# A nanobody interface on a Shimia thalassica DUF7673 family protein

The binder covers a surface of helices and loops, mostly in the C-terminal part of a DUF7673 family protein from Shimia thalassica. All structures and binding outcomes here come from computation, and none has been measured.

Target sequence: MSKRTLMNNLNLEKISHRTTVQNSYDSLYEFAVRHDTPSSRVAGDVILATYNSETFKFDFHEIHSLSTVNIRAVLTILANHLKTREDAVEYLSEDQIDRLKVSRGFPAHTEFLQTGCTSEG

Starting nanobody: QVQLVESGGGLVQAGDSLRLSCAASGRTFGNLRVGWFRQAPGKERERVASISSSGSIIDYADSVKGRFTISRDNAKRTLYLQMNTLKPEDTAVYYCAAKKSSPKIYWGQGTQVTVSS

A model of the two together, with the target as the first chain:
Amino acid sequence: MSKRTLMNNLNLEKISHRTTVQNSYDSLYEFAVRHDTPSSRVAGDVILATYNSETFKFDFHEIHSLSTVNIRAVLTILANHLKTREDAVEYLSEDQIDRLKVSRGFPAHTEFLQTGCTSEG
Amino acid sequence: QVQLVESGGGLVQAGDSLRLSCAASGRTFGNLRVGWFRQAPGKERERVASISSSGSIIDYADSVKGRFTISRDNAKRTLYLQMNTLKPEDTAVYYCAAKKSSPKIYWGQGTQVTVSS
Repeated sequence: MSKRTLMNNLNLEKISHRTTVQNSYDSLYEFAVRHDTPSSRVAGDVILATYNSETFKFDFHEIHSLSTVNIRAVLTILANHLKTREDAVEYLSEDQIDRLKVSRGFPAHTEFLQTGCTSEG
Repeated sequence: QVQLVESGGGLVQAGDSLRLSCAASGRTFGNLRVGWFRQAPGKERERVASISSSGSIIDYADSVKGRFTISRDNAKRTLYLQMNTLKPEDTAVYYCAAKKSSPKIYWGQGTQVTVSS
């Protein structure tokens, strides 16, 4: 195997993985926002946990209520987050994240923090 | 992972216009909420304007409404601030900022805007 062929294979693997993670986030997001069930809520909770695990938790028991396809998507985004430390905003916009926050009673942060924001930085 | 570089600052006279640009690095610019802040000597840094990832939600500080316009070009990974009818009180270092998923804010180095009377 030549160096060029090896580099091409590594690049294709990275693209395929990123596409798989992207599709998993997109699928779970659509499920989470189009429904108001315990299973759609846990899908959104998993997304939010990969956004900020200090603030957002998910009920592991409710994962059992997901379809096999949605369980696979959950496992995909959790594995990616744990392995790479990539946050949900690598795949979903802040506007999409805010929609999930609002549906759970958290404030929408459509703007930056107000005056006196010296930021935790 | 996000680096921000401002440009377009300078010395102008009251009533002039100036356009600031912020070049962003990183593939996720289009996902981020971004904005402009400014800090005058001896004052706290204050928000000037912010714009959502899609551009659909825009907010301005009261002191600049009607004079400044924020915009973004996600394909070019660039944020803009069009500043019209500049006043001496607009004199400040202007910073580009991006909010990440954690409550972490990425800041640029700043560009000086000086408005003489």

Residues are numbered sequentially along each chain, without an antibody numbering scheme. Each design is made from, and compared with, the best so far, called the parent.

## The three CDR loops

I105V, in CDR3, leaves predicted binding about the same, so the starting nanobody remains the parent. Valine shortens the hydrophobic side chain by one carbon, but neither version is placed reliably on the target.

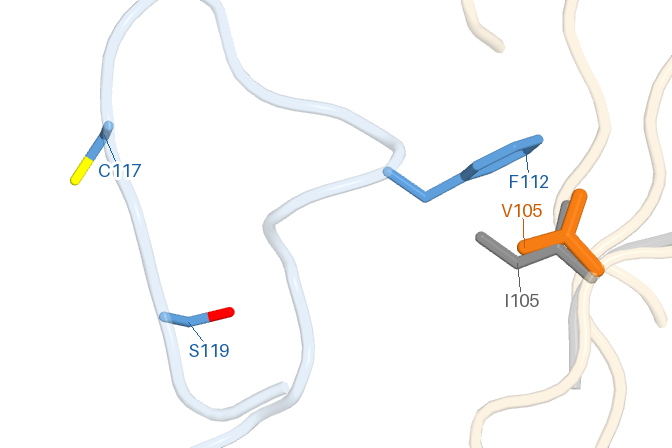
I105V, with the old side chain in gray, the new one in orange, and target Phe112, Cys117 and Ser119 in blue. Here and below, any dashes link polar atoms that lie close in one sampled model; a bond that most other predictions lack is treated as absent in the text.

N31L, in CDR1, is predicted to diminish binding and is dropped. Leucine removes a hydrogen-bonding amide, although both poses are too uncertain to identify a lost contact.

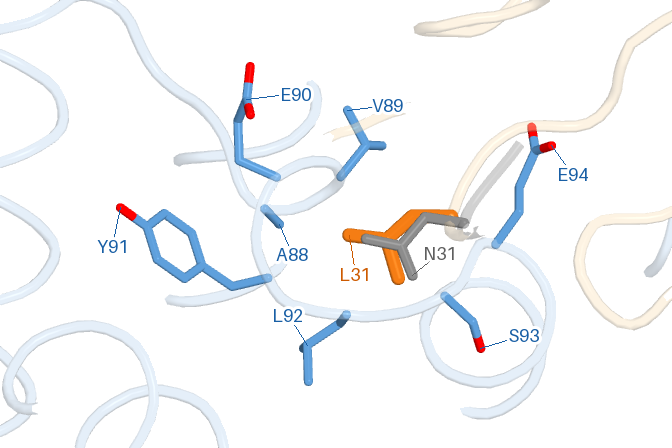
N31L with the target stretch from Ala88 to Glu94.

R27N, also in CDR1, diminishes predicted binding and is discarded. A long, positive side chain becomes short and neutral, with no dependable contacts to explain the result.

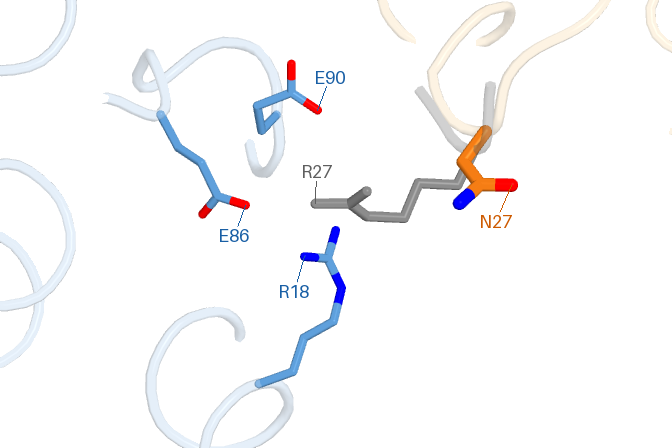
R27N with target Arg18, Glu86 and Glu90.

The CDR2 pair S50N+S53Q is predicted to diminish binding and is not kept. Two small hydroxyl side chains become larger amides, but the placement remains uncertain and their effects cannot be separated.

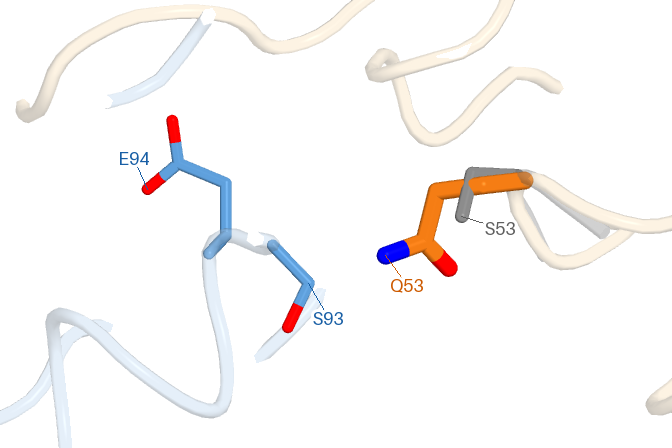
S53Q with target Ser93 and Glu94, the old binder laid onto the new pose.

With R33L+S56D, modelled binding diminishes, leaving the starting nanobody as parent. CDR1 loses a positive charge and CDR2 gains a negative one. That may suit an acidic surface poorly, though no reliable pose confirms it.

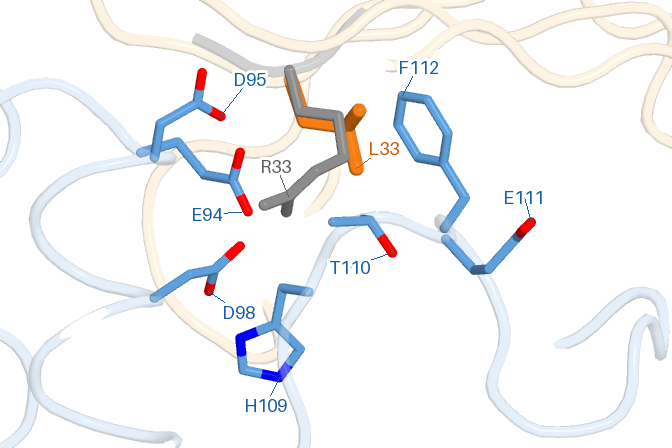
R33L with target residues including Glu94, Asp98, His109 and Phe112.

## Along CDR1

T28I is predicted to boost binding and is carried forward. The nanobody now has a well-defined pose, in which its Ile28 rests against target Glu90. Isoleucine may cover the glutamate's aliphatic stem better than threonine, although the earlier pose is too uncertain for comparison.

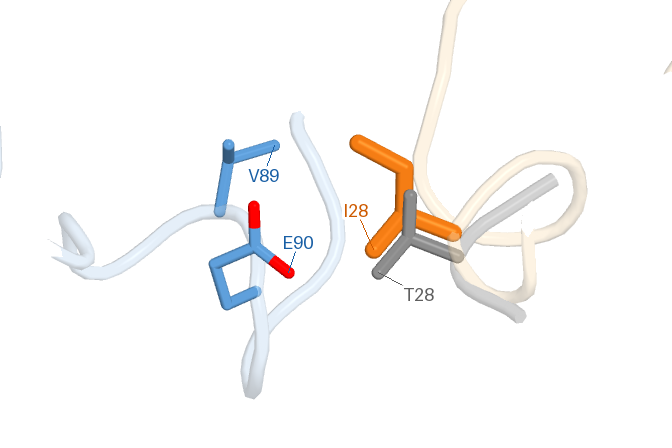
T28I with target Val89 and Glu90.

N31P sharply diminishes predicted binding and is rejected. In the parent, binder Asn31 hydrogen-bonds to the backbone of target Val89, lies against Leu92 and Ser93, and pairs backbone to backbone with Glu94. The variant has no reliable placement. Proline lacks both the side-chain amide and a backbone NH, and probably disrupts this arrangement.

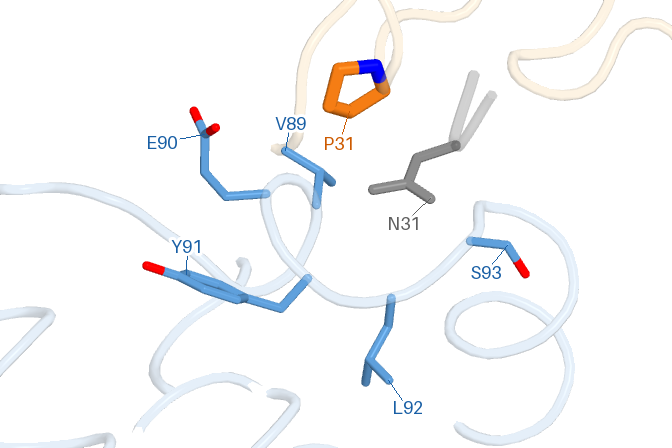
N31P with the target stretch from Val89 to Ser93.

N31S+K99R is predicted to diminish binding greatly, and the parent stands. The pose becomes uncertain, leaving no dependable counterpart to the Asn31 network or to binder Lys99's contact with target Phe112. Serine may be too short to reach the target backbone, but the bulkier arginine in CDR3 could also contribute.

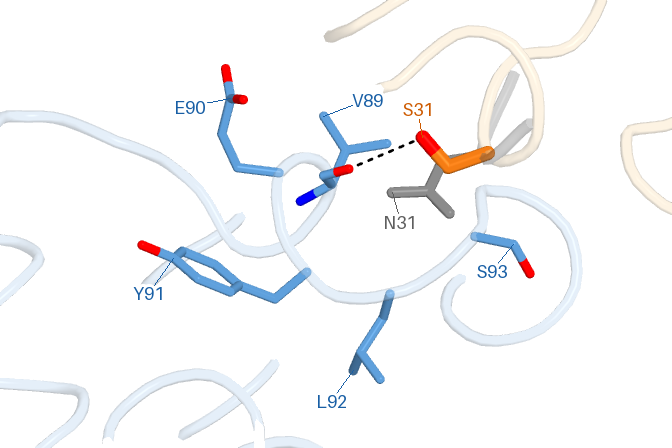
N31S with the target stretch from Val89 to Ser93.

V34A boosts predicted binding and joins T28I in the parent. Both valine and alanine only graze target Phe112. Elsewhere, binder Ile105 loses its contact with that ring, and binder Arg33 comes near the like-charged target Lys101. These changes do not explain the gain; the smaller side chain may instead help CDR1 settle.

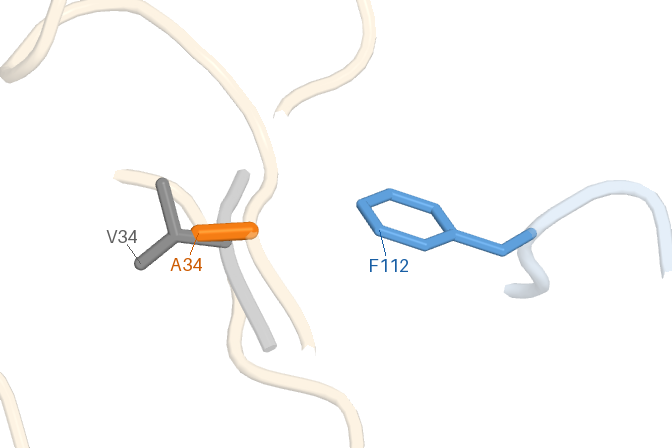
V34A with target Phe112.

## CDR1 and CDR3

S102F+I105F is predicted to diminish binding and is set aside. Neither original CDR3 residue holds a steady target contact. Binder Phe102 now brushes target Asn52, while Phe105 lies against target Phe112. However, binder Ala97 loses contact with Phe112, Lys100 leaves target Val89, and Ser101 loses its backbone hydrogen bond to target Glu94. The added rings seem to displace more useful interactions than they supply.

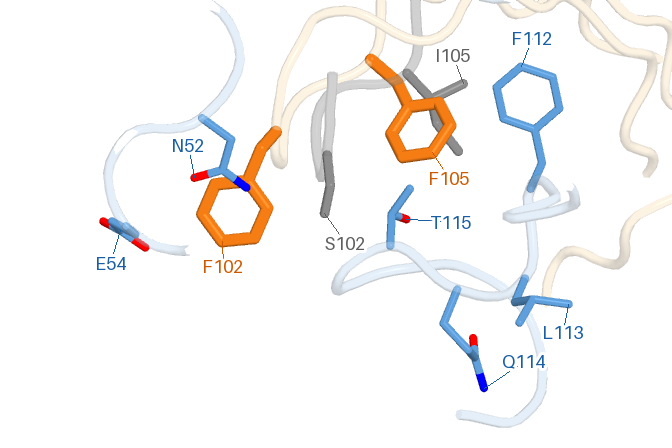
S102F+I105F with target residues including Asn52, Phe112 and Leu113.

N31L, now made in the T28I+V34A parent, greatly diminishes modelled binding and is dropped. The defined pose, with binder Asn31 bonded to the backbone of target Val89 and Glu94, gives way to an uncertain one. Leucine is close to asparagine in size, which suggests that filling the space is insufficient without the polar amide.

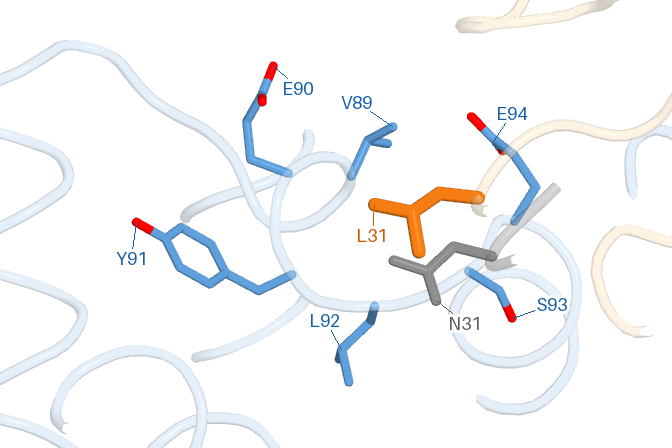
N31L with the target stretch from Val89 to Glu94.

For I28K+I105L, the prediction is diminished binding, and neither mutation is retained. Where Ile28 simply touches target Glu90, Lys28 adds a salt bridge to it and contacts Val89. Binder Leu105 and Phe37 gain contact with target Leu113, and binder Lys99 reaches target Tyr51 and Glu94. Binder Arg33 moves away from target Lys101 but loses its salt bridge to Glu94, while binder Ser52 loses its hydrogen bond to target Asp95. Those polar losses may outweigh the gains.

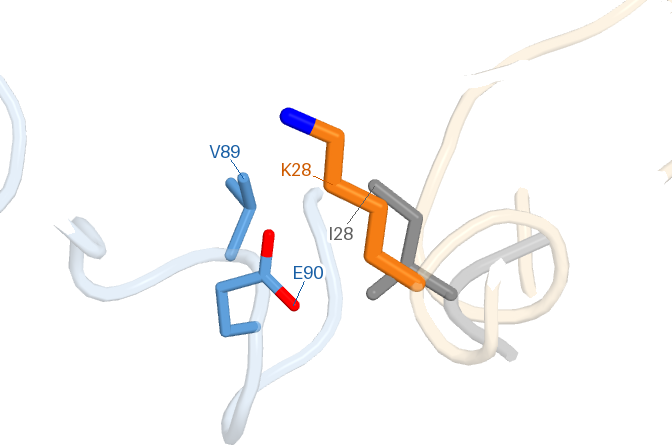
I28K with target Val89 and Glu90.

N31Y+R33D is predicted to diminish binding severely and is rejected. In the parent, binder Arg33 forms salt bridges with target Glu94 and Asp98, touches Phe112 and hydrogen-bonds to the His109 backbone. The variant cannot be placed with confidence. Aspartate probably repels those acids, and tyrosine may crowd the Asn31 site, but neither effect is isolated.

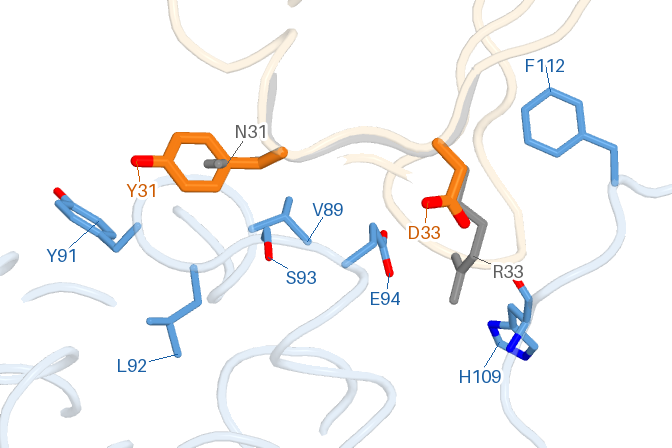
N31Y+R33D laid onto the earlier design's pose, with target residues including Val89, Glu94, His109 and Phe112.

## Within CDR3

K99E+P103R is predicted to boost binding strongly, and both mutations enter the parent. Binder Lys99 contacts only target Phe112. Glu99 keeps that contact, lies against His109, and hydrogen-bonds to both His109 and the Leu113 backbone. Binder Pro103 has no steady partner, Arg103 only skims target Leu113, and Ala97 loses contact with Phe112. The contacts point to glutamate as a useful hydrogen-bond acceptor, though this design alone cannot assign the credit.

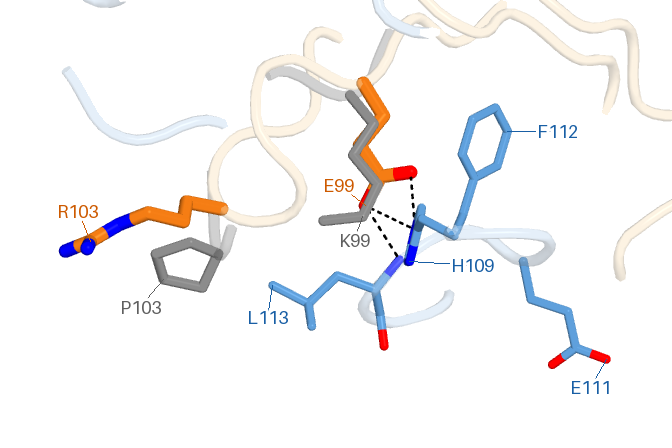
K99E+P103R with target His109, Glu111, Phe112 and Leu113.

The reversion E99K, with Arg103 retained, greatly diminishes predicted binding, so Glu99 stays. Lysine touches target Phe112 and bonds to its backbone, and binder Ala97 regains its contact there. However, the hydrogen bonds to target His109 and Leu113 disappear, as does the one from binder Ser101 to target Asp87. This isolates Glu99 as important, probably because its carboxylate accepts hydrogen bonds that lysine cannot.

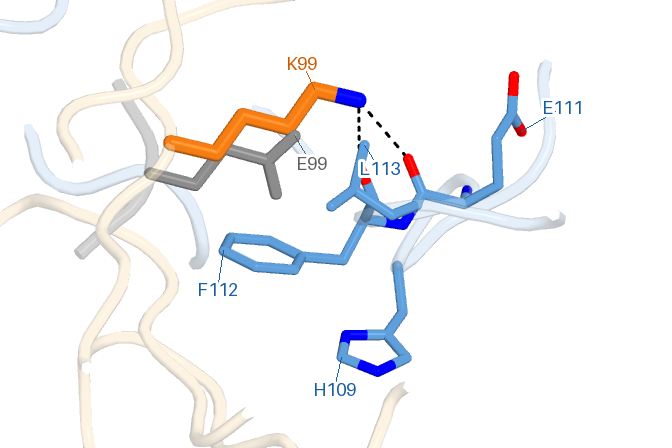
E99K with target His109, Glu111, Phe112 and Leu113.

S102D leaves predicted binding essentially unchanged and is not adopted. Serine makes only glancing contacts, whereas aspartate hydrogen-bonds to target Tyr51 and forms a salt bridge with Lys101. Binder Ile57 and Ala97 also gain contacts with target Thr110 and Phe112, respectively. In exchange, binder Asp102 sits near target Glu94, binder Asp59 nears target Glu111, and Glu99 loses its hydrogen bond to target His109. Repulsion and the lost bond plausibly cancel the gains.

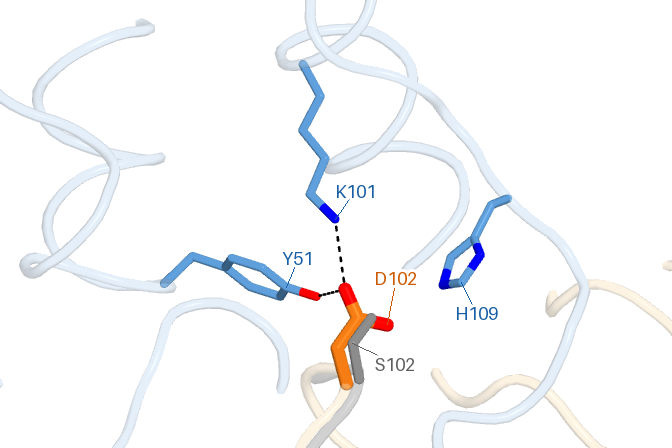
S102D with target Tyr51, Lys101 and His109.

## The whole interface

The best design carries T28I+V34A+K99E+P103R. It is predicted to bind far better than the starting nanobody, with a confidently modelled interface.

Final nanobody: QVQLVESGGGLVQAGDSLRLSCAASGRIFGNLRAGWFRQAPGKERERVASISSSGSIIDYADSVKGRFTISRDNAKRTLYLQMNTLKPEDTAVYYCAAEKSSRKIYWGQGTQVTVSS

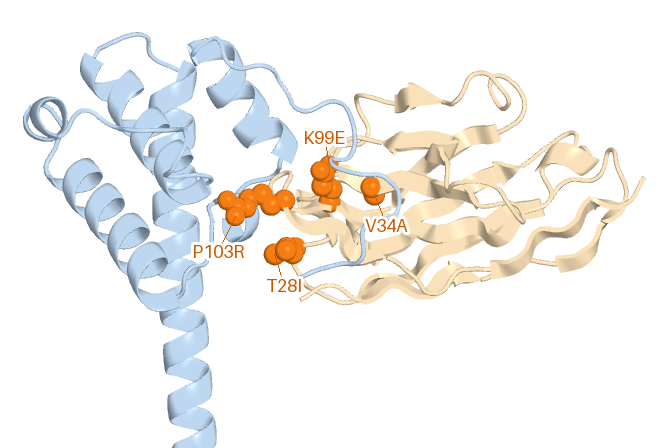
The final complex, with the target in pale blue, the binder in pale orange, and side chains that differ from the start as orange spheres.

In CDR1, the predictions favor hydrophobic Ile28 against target Glu90, the Asn31 amide bonded to the target backbone, and a small alanine at position 34. Positive Arg33 pairs with target Glu94 and Asp98, while the small, polar Ser52, Ser53 and Ser54 of CDR2 hydrogen-bond to target Asp95.

In CDR3, they favor an acceptor, Glu99, facing target His109 and the Leu113 backbone, even though much of the site is acidic. Binder Lys100 pairs with target Glu90, Ser101 bonds to target Asp87 and Glu94, and framework Phe37 covers target Phe112. Arg103 has no demonstrated benefit of its own.

The predictions argue against replacing Asn31 or restoring lysine at position 99. Paired mutations suggest, less firmly, keeping Arg33 and avoiding aromatic bulk at positions 102 and 105. Extra salt bridges or packing bring no predicted gain here when established hydrogen bonds are lost in exchange.